# Substitutions in a minibinder directed at a SiaC family protein

Target, a SiaC family regulatory phosphoprotein domain-containing protein from Eubacteriales (possibly a single domain of it): MDIQFRYEKSERYSDDRIEVYANKANIGTLSTMAVAPDQLCWSPDTMTYNVKFQFRNEETFMAVVEELKRYKNEHGYKYLTIWTYNEGYASKLDRDMLERAGFKNLPDEHPACMFLE

Starting minibinder, 93 residues: MTILEKEKAVIETKDLKKFDEVIELFKKKLDKEEDKKEILLLAVSIIHLWLVRAQKEIEQYGGEEEVRQKMFGKTKELIEKVEKEKGLFIPPQ

The predicted pose of the binder on its target:
Amino acid sequence: MDIQFRYEKSERYSDDRIEVYANKANIGTLSTMAVAPDQLCWSPDTMTYNVKFQFRNEETFMAVVEELKRYKNEHGYKYLTIWTYNEGYASKLDRDMLERAGFKNLPDEHPACMFLE
Amino acid sequence: MTILEKEKAVIETKDLKKFDEVIELFKKKLDKEEDKKEILLLAVSIIHLWLVRAQKEIEQYGGEEEVRQKMFGKTKELIEKVEKEKGLFIPPQ
Repeated sequence: MDIQFRYEKSERYSDDRIEVYANKANIGTLSTMAVAPDQLCWSPDTMTYNVKFQFRNEETFMAVVEELKRYKNEHGYKYLTIWTYNEGYASKLDRDMLERAGFKNLPDEHPACMFLE
Repeated sequence: MTILEKEKAVIETKDLKKFDEVIELFKKKLDKEEDKKEILLLAVSIIHLWLVRAQKEIEQYGGEEEVRQKMFGKTKELIEKVEKEKGLFIPPQ
């Protein structure tokens, strides 16, 4: 499955809005925002990740994570922070995937936020 | 009850007033706190509660664009405040 991204410029919003495609079909949107001059923020467990239910899976999630890493580096952000609030099975699985992608807990004992430098 | 225990108890509710009460409690604690580890924990917990509250507000009352903008704005404000007033970056340097 080929996941693709299209960035939407907004004159009304301060956040970045990104259209997500699977095999050239639009499957939803996500939103990010610079919350500091050098920090990009995303919260996948909230309204900032709004993709069709059948695509709410590991493949799509990691494709988004890899694209946000690319975007972060391209635009010179020092940090990408990803905020989750689920403590159950899905939250543990998300943390494992993010750890393999290089993310660390913030702080070490807090389950809700991970960051990449 | 610890910061994390209070946070976990609130995120399971649909009661936005409960979120506001705990967030204000954490903000008051943050203002007085001098230990950088505790400051970081409080700040991260406040931001987390704002994000969860935003999602639950949208689910109950709509207004996704306005709520999303407010959520990101408050996150930015808190990070700036902690940096200026406590000398702590989030994430730490």

The site combined strand residues of the target, including M33, V35, Q39 and W83, with loops bearing D15, M47, Y85 and H110. Binder helix 3 ran from target H110 across W83 to M47, helix 4 lay against D15, M33 and V35, and the C-terminal loop reached Y79 and F115. All structures and changes in binding were computed, not measured.

## A54V/R68M

The binder's predicted hold on the target was far weaker in the A54V/R68M mutant. In helix 4, R68 had formed a salt bridge with target D15 and packed against M47 and T48, whereas A54 in helix 3 only grazed M47. Methionine cannot form that bridge, a plausible cause, but the mutant gave no reliable pose and the substitutions were not separated.

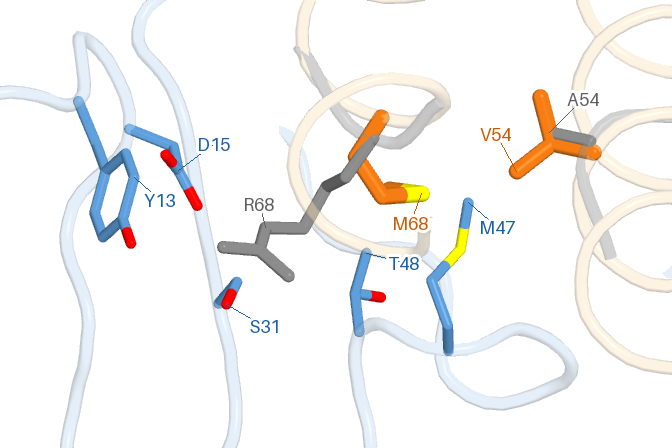
R68M and A54V overlaid on the earlier pose near target D15, M47 and T48, with old side chains gray, new ones orange and target residues blue. Throughout, dashed lines are the polar contacts of just the one model drawn; some don't hold up in repeat predictions, and the text doesn't count them.

## A9K/E83R

A9K/E83R was predicted to enhance affinity and became the working design. Neither position, in helices 1 and 4 respectively, held a steady target contact before or after, so the contacts did not explain the gain.

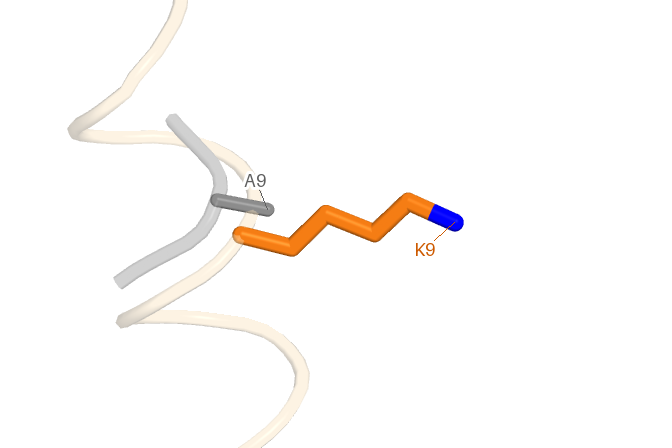
A9K, with no target residue near enough to be drawn.

## E7D

Modelling marked E7D as a probably better binder, and it was carried forward. In helix 1, E7 had hydrogen-bonded to and packed against target H110; the shorter aspartate did both with Y85 instead. The pose shifted, and binder H48 gained a hydrogen bond to target D45. The benefit may therefore have come from reseating the binder as much as from the new partner.

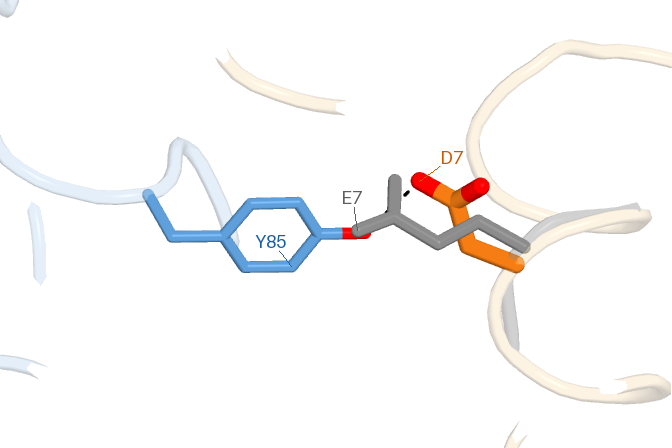
E7D beside target Y85, with the old binder overlaid on the new pose.

## I47M/K76E/P91D

I47M/K76E/P91D was computed to be strongly detrimental, and no dependable pose emerged. I47 in helix 3 had rested on target W83, and K76 in helix 4 had only skirted M33 and A34. The loop residue P91 had nestled against target Q39, Y79, L106 and F115. A carboxylate would suit that largely hydrophobic patch poorly, although its share of the loss was unresolved.

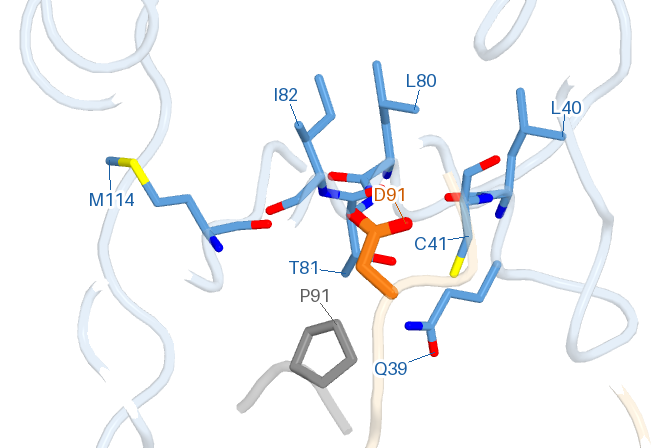
P91D overlaid on the earlier pose, near target Q39, C41 and T81.

## H48W/R68Q/I90Y

Put simply, H48W/R68Q/I90Y was expected to make the binder stick far less tightly. The mutant could not be placed with confidence. H48 in helix 3 had bonded to target D45 and lain against Y85, while R68 had paired with D15 and hydrogen-bonded to S31 and the M47 backbone. I90 in the loop made little contact. Altering two polar anchors together could account for the loss.

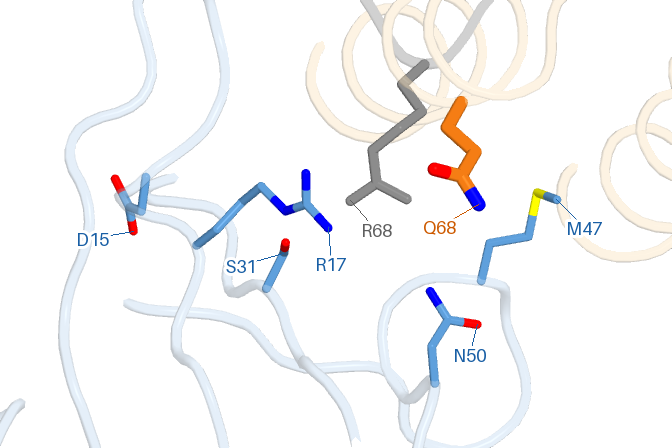
R68Q among target D15, R17, S31 and M47.

## P91F

With P91F alone, the modelled hold on the target was much weaker. Phenylalanine left proline's partners Y79, L106 and F115 on the target, kept Q39, and met V35, T81, W83 and C113. The pose moved, and binder Q55 lost its hydrogen bond to target T46. Hydrophobicity was evidently insufficient here; proline's compact shape or backbone restraint probably mattered.

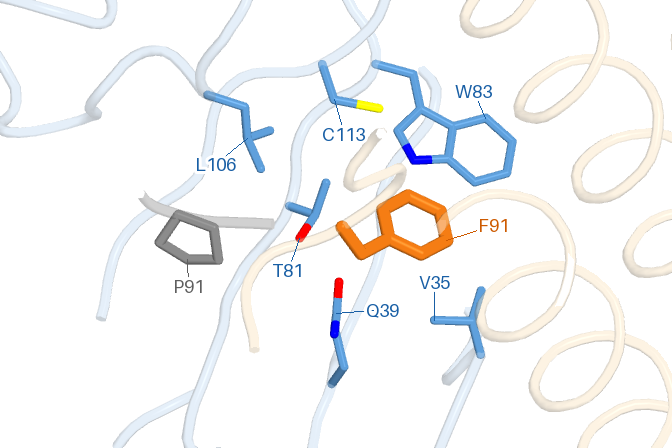
P91F near target V35, Q39 and W83, with the old binder overlaid on the new pose.

## K37I/F89W/P92M

K37I/F89W/P92M was predicted to reduce affinity sharply and yielded no trustworthy pose. K37 in helix 3 had touched target E109. In the loop, F89 had packed on target W83 and C113, with backbone hydrogen bonds to Q39 and E109, and P92 had lain on P107 and F115. A larger ring and the loss of a proline may have unsettled the loop, but no substitution was isolated.

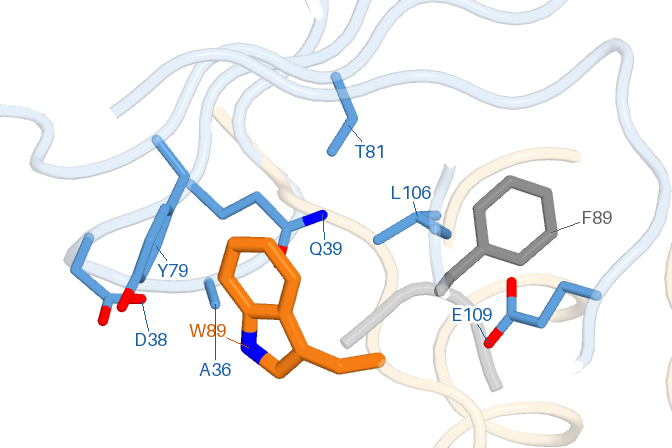
F89W overlaid on the earlier pose, near target Q39, T81 and E109.

## L51S/I58L/E80D

The L51S/I58L/E80D mutant was probably a much worse binder, according to the prediction. In helix 3, L51 had packed against target D45 and T48, but serine hardly reached that loop, and L58 lost the contact I58 had made with M47. Position 80 in helix 4 remained marginal to target V35. Thinner packing against the D45–T48 loop was the likeliest explanation.

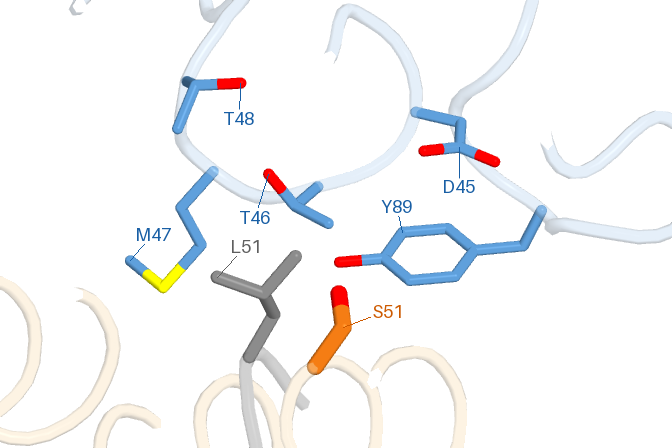
L51S beside target D45, T46, M47 and T48.

## R68Q

On its own, R68Q was computed to be highly detrimental. Glutamine still packed on target M47 but gave up the D15 salt bridge and the hydrogen bonds to S31 and the M47 backbone. Binder H48 and Q55 also lost their bonds to target D45 and T46. Arginine's charge and reach thus appeared to outweigh any repulsion from nearby target R17, consistent with both earlier mutants at this position.

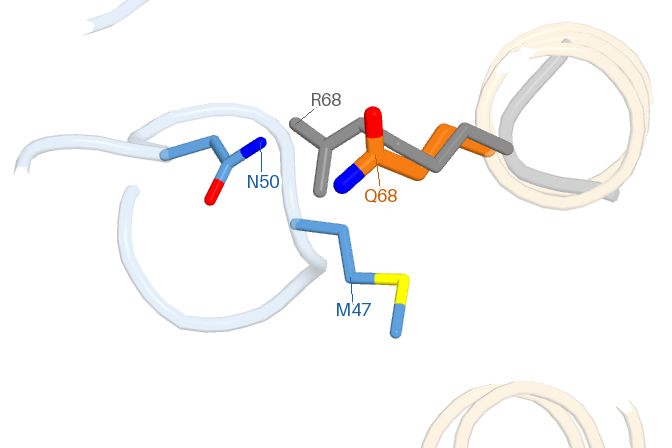
R68Q near target M47 and N50, with the old binder overlaid on the new pose.

## L40E/I47S/F72L

L40E/I47S/F72L made the binder adhere far less tightly in the model. F72 in helix 4 had spanned target S14, D15, S31, M33 and T48, whereas leucine reached only S31. In helix 3, S47 still touched target W83, and E40 gained hydrogen bonds to H110 and the A112 backbone. These bonds apparently could not offset the reduced packing and the accompanying loss of the salt bridge between binder R68 and target D15.

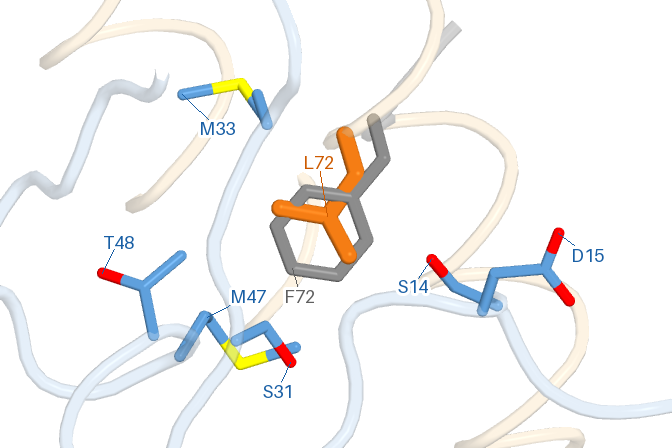
F72L among target S14, D15, S31, M33 and T48.

## K37E/L88W

The predicted grip on the target weakened greatly with K37E/L88W. Both original residues had contacted target E109. Glutamate at 37 no longer did, perhaps through charge repulsion, and tryptophan at loop position 88 lay on target W83 instead. Binder L40 also lost E109, suggesting that this edge of the interface had loosened.

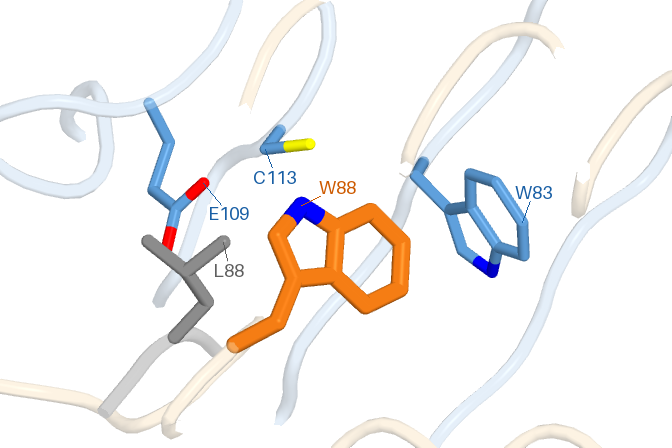
L88W near target W83, E109 and C113.

## D7N/V44I/L88K

D7N/V44I/L88K was classed as strongly affinity-reducing in the prediction. Asparagine stayed against target Y85 without the hydrogen bond, and K88 had no steady partner. In helix 3, isoleucine at 44 extended valine's contact with target W83 to Y85 and A112. Binder Q55 and R83 lost their bonds to target T46 and Q39, so the added bulk may have displaced the helix, although any of the substitutions could have contributed.

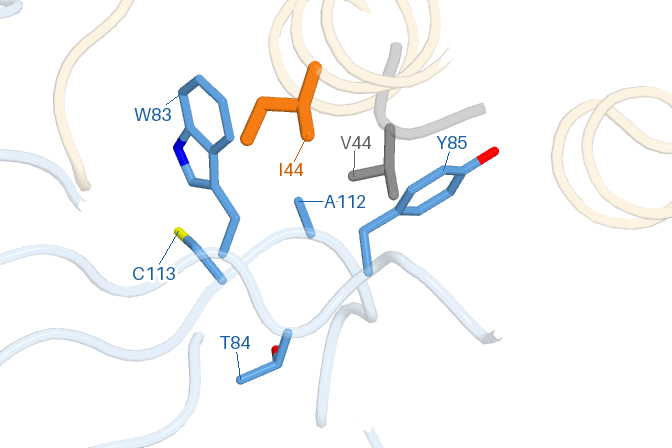
V44I beside target W83, Y85 and A112.

## K8F/Q69L

K8F/Q69L was modelled as a probably neutral change and was not retained. F8 in helix 1 reached target Y85, which lysine had not, while binder D7 lost its contacts there. In helix 4, L69 packed on target S14 in place of a backbone hydrogen bond. Gains and losses may have cancelled.

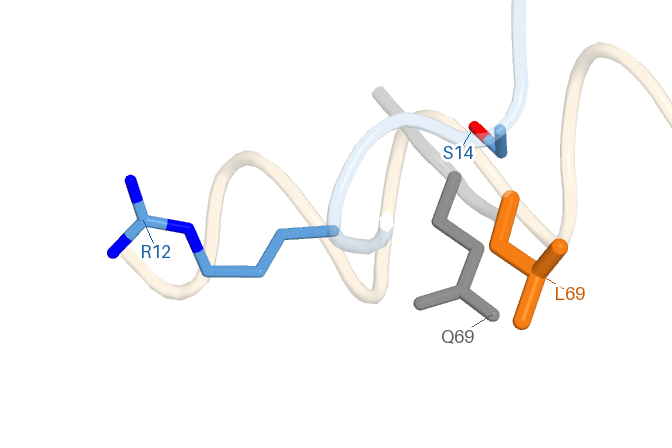
Q69L near target R12 and S14.

## K76E/R83Y

The computed verdict on K76E/R83Y was severely detrimental, with no credible pose. Both positions lay in helix 4, where R83 had by this stage formed a hydrogen bond to target Q39 and K76 was peripheral. Losing that bond or making the helix more negative might have been responsible. K76E had now appeared in two unfavorable mutants, but never alone.

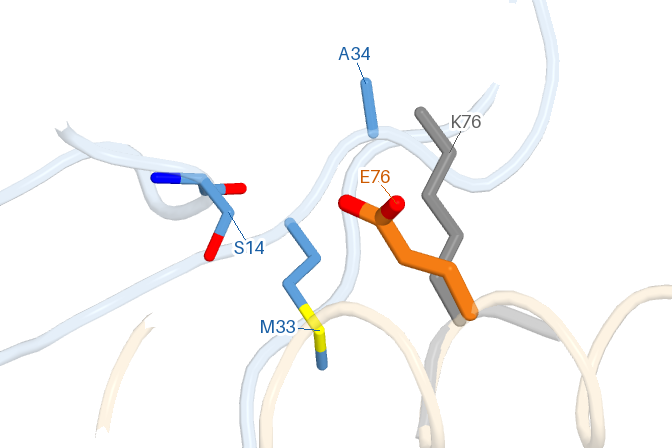
K76E overlaid on the earlier pose, near target S14, M33 and A34.

## L40S/F89Y/P91F

In short, L40S/F89Y/P91F was expected to bind much less tightly. The binder adopted a different pose. Serine at 40 kept only H110 of leucine's target partners, and Y89 made a backbone hydrogen bond to D108 in place of Q39 and E109. F91 again left target Y79, L106 and F115 for V35 and W83. Given its effect alone, P91F could have sufficed for the loss.

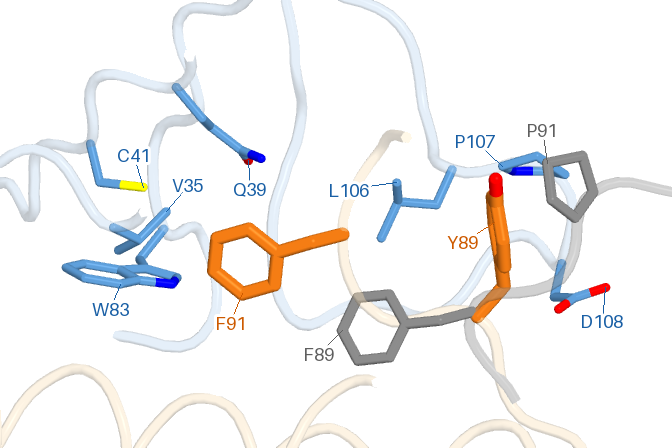
P91F and F89Y near target V35, Q39, W83 and D108, with the old binder overlaid on the new pose.

## K56T/Y61E/T75I

The predicted hold on the target was stronger with K56T/Y61E/T75I, which became the working design. Positions 56 and 61 in helix 3 had no steady target contact in either form. Position 75 in helix 4 packed on target M33 before and after, and isoleucine plausibly suited that nonpolar side chain better than threonine. No new contact appeared, however, and the gain could not be assigned to one substitution.

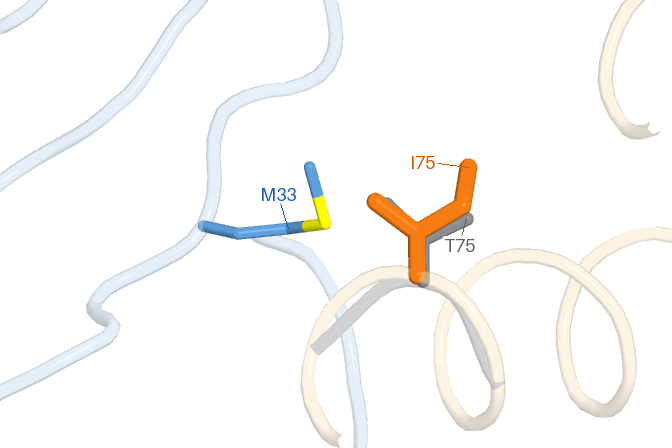
T75I beside target M33.

## H48E

H48E was predicted to lower affinity substantially. Glutamate remained against target Y85 but lost the hydrogen bond to D45. Histidine can donate a hydrogen bond to a carboxylate, whereas glutamate would tend to repel it, which probably explained the result.

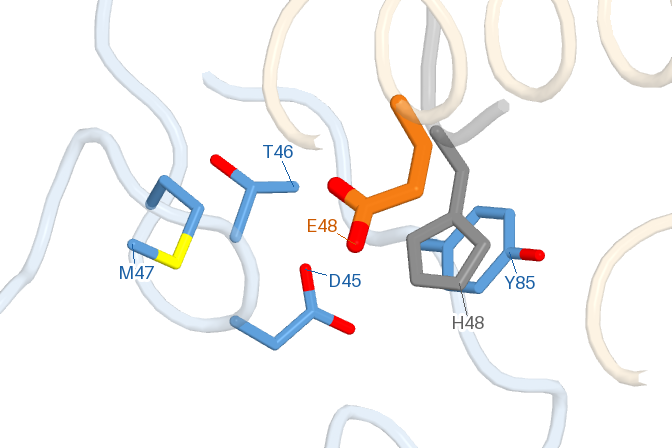
H48E near target D45, T46, M47 and Y85.

## Resulting design

The best design carried E7D/A9K/K56T/Y61E/T75I/E83R. It had a confidently modelled interface and was predicted to bind far better than the starting sequence.

Final sequence: MTILEKDKKVIETKDLKKFDEVIELFKKKLDKEEDKKEILLLAVSIIHLWLVRAQTEIEQEGGEEEVRQKMFGKIKELIEKVRKEKGLFIPPQ

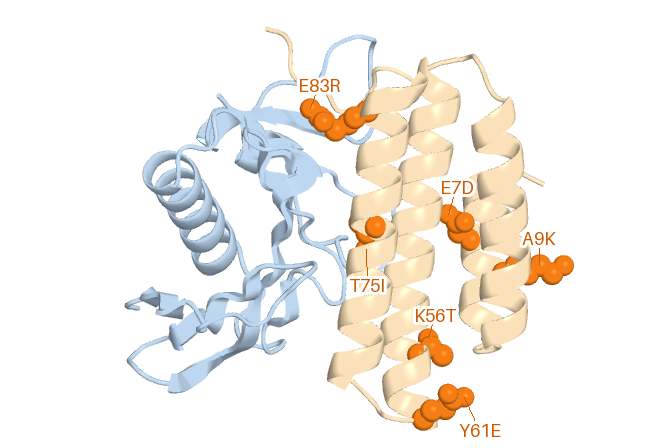
The final complex, with the target pale blue, the binder pale orange and side chains that differ from the start as orange spheres.

## What the predictions favored

Single substitutions gave the firmest guidance. The predictions favored arginine at binder position 68, pairing with target D15; histidine at 48, bonding to D45; compact proline at 91, against Y79, L106 and F115; and a short acidic side chain at 7, facing Y85.

Combined substitutions gave weaker support for an aromatic ring at 72 over target S31, M33 and T48, isoleucine at 75 on M33, and leucine at 51 against the D45 loop. They were also consistent with keeping modest aliphatic residues at 44 and 47 on target W83, arginine at 83 beside Q39, lysine at 37 near E109, and F89 and P92 in the binder's loop.

The predictions disfavored removing the charge at 68, placing an acid opposite target D45, adding bulk to the C-terminal loop and shrinking the central hydrophobic side chains. New contacts seldom appeared to compensate when the existing polar anchors were lost.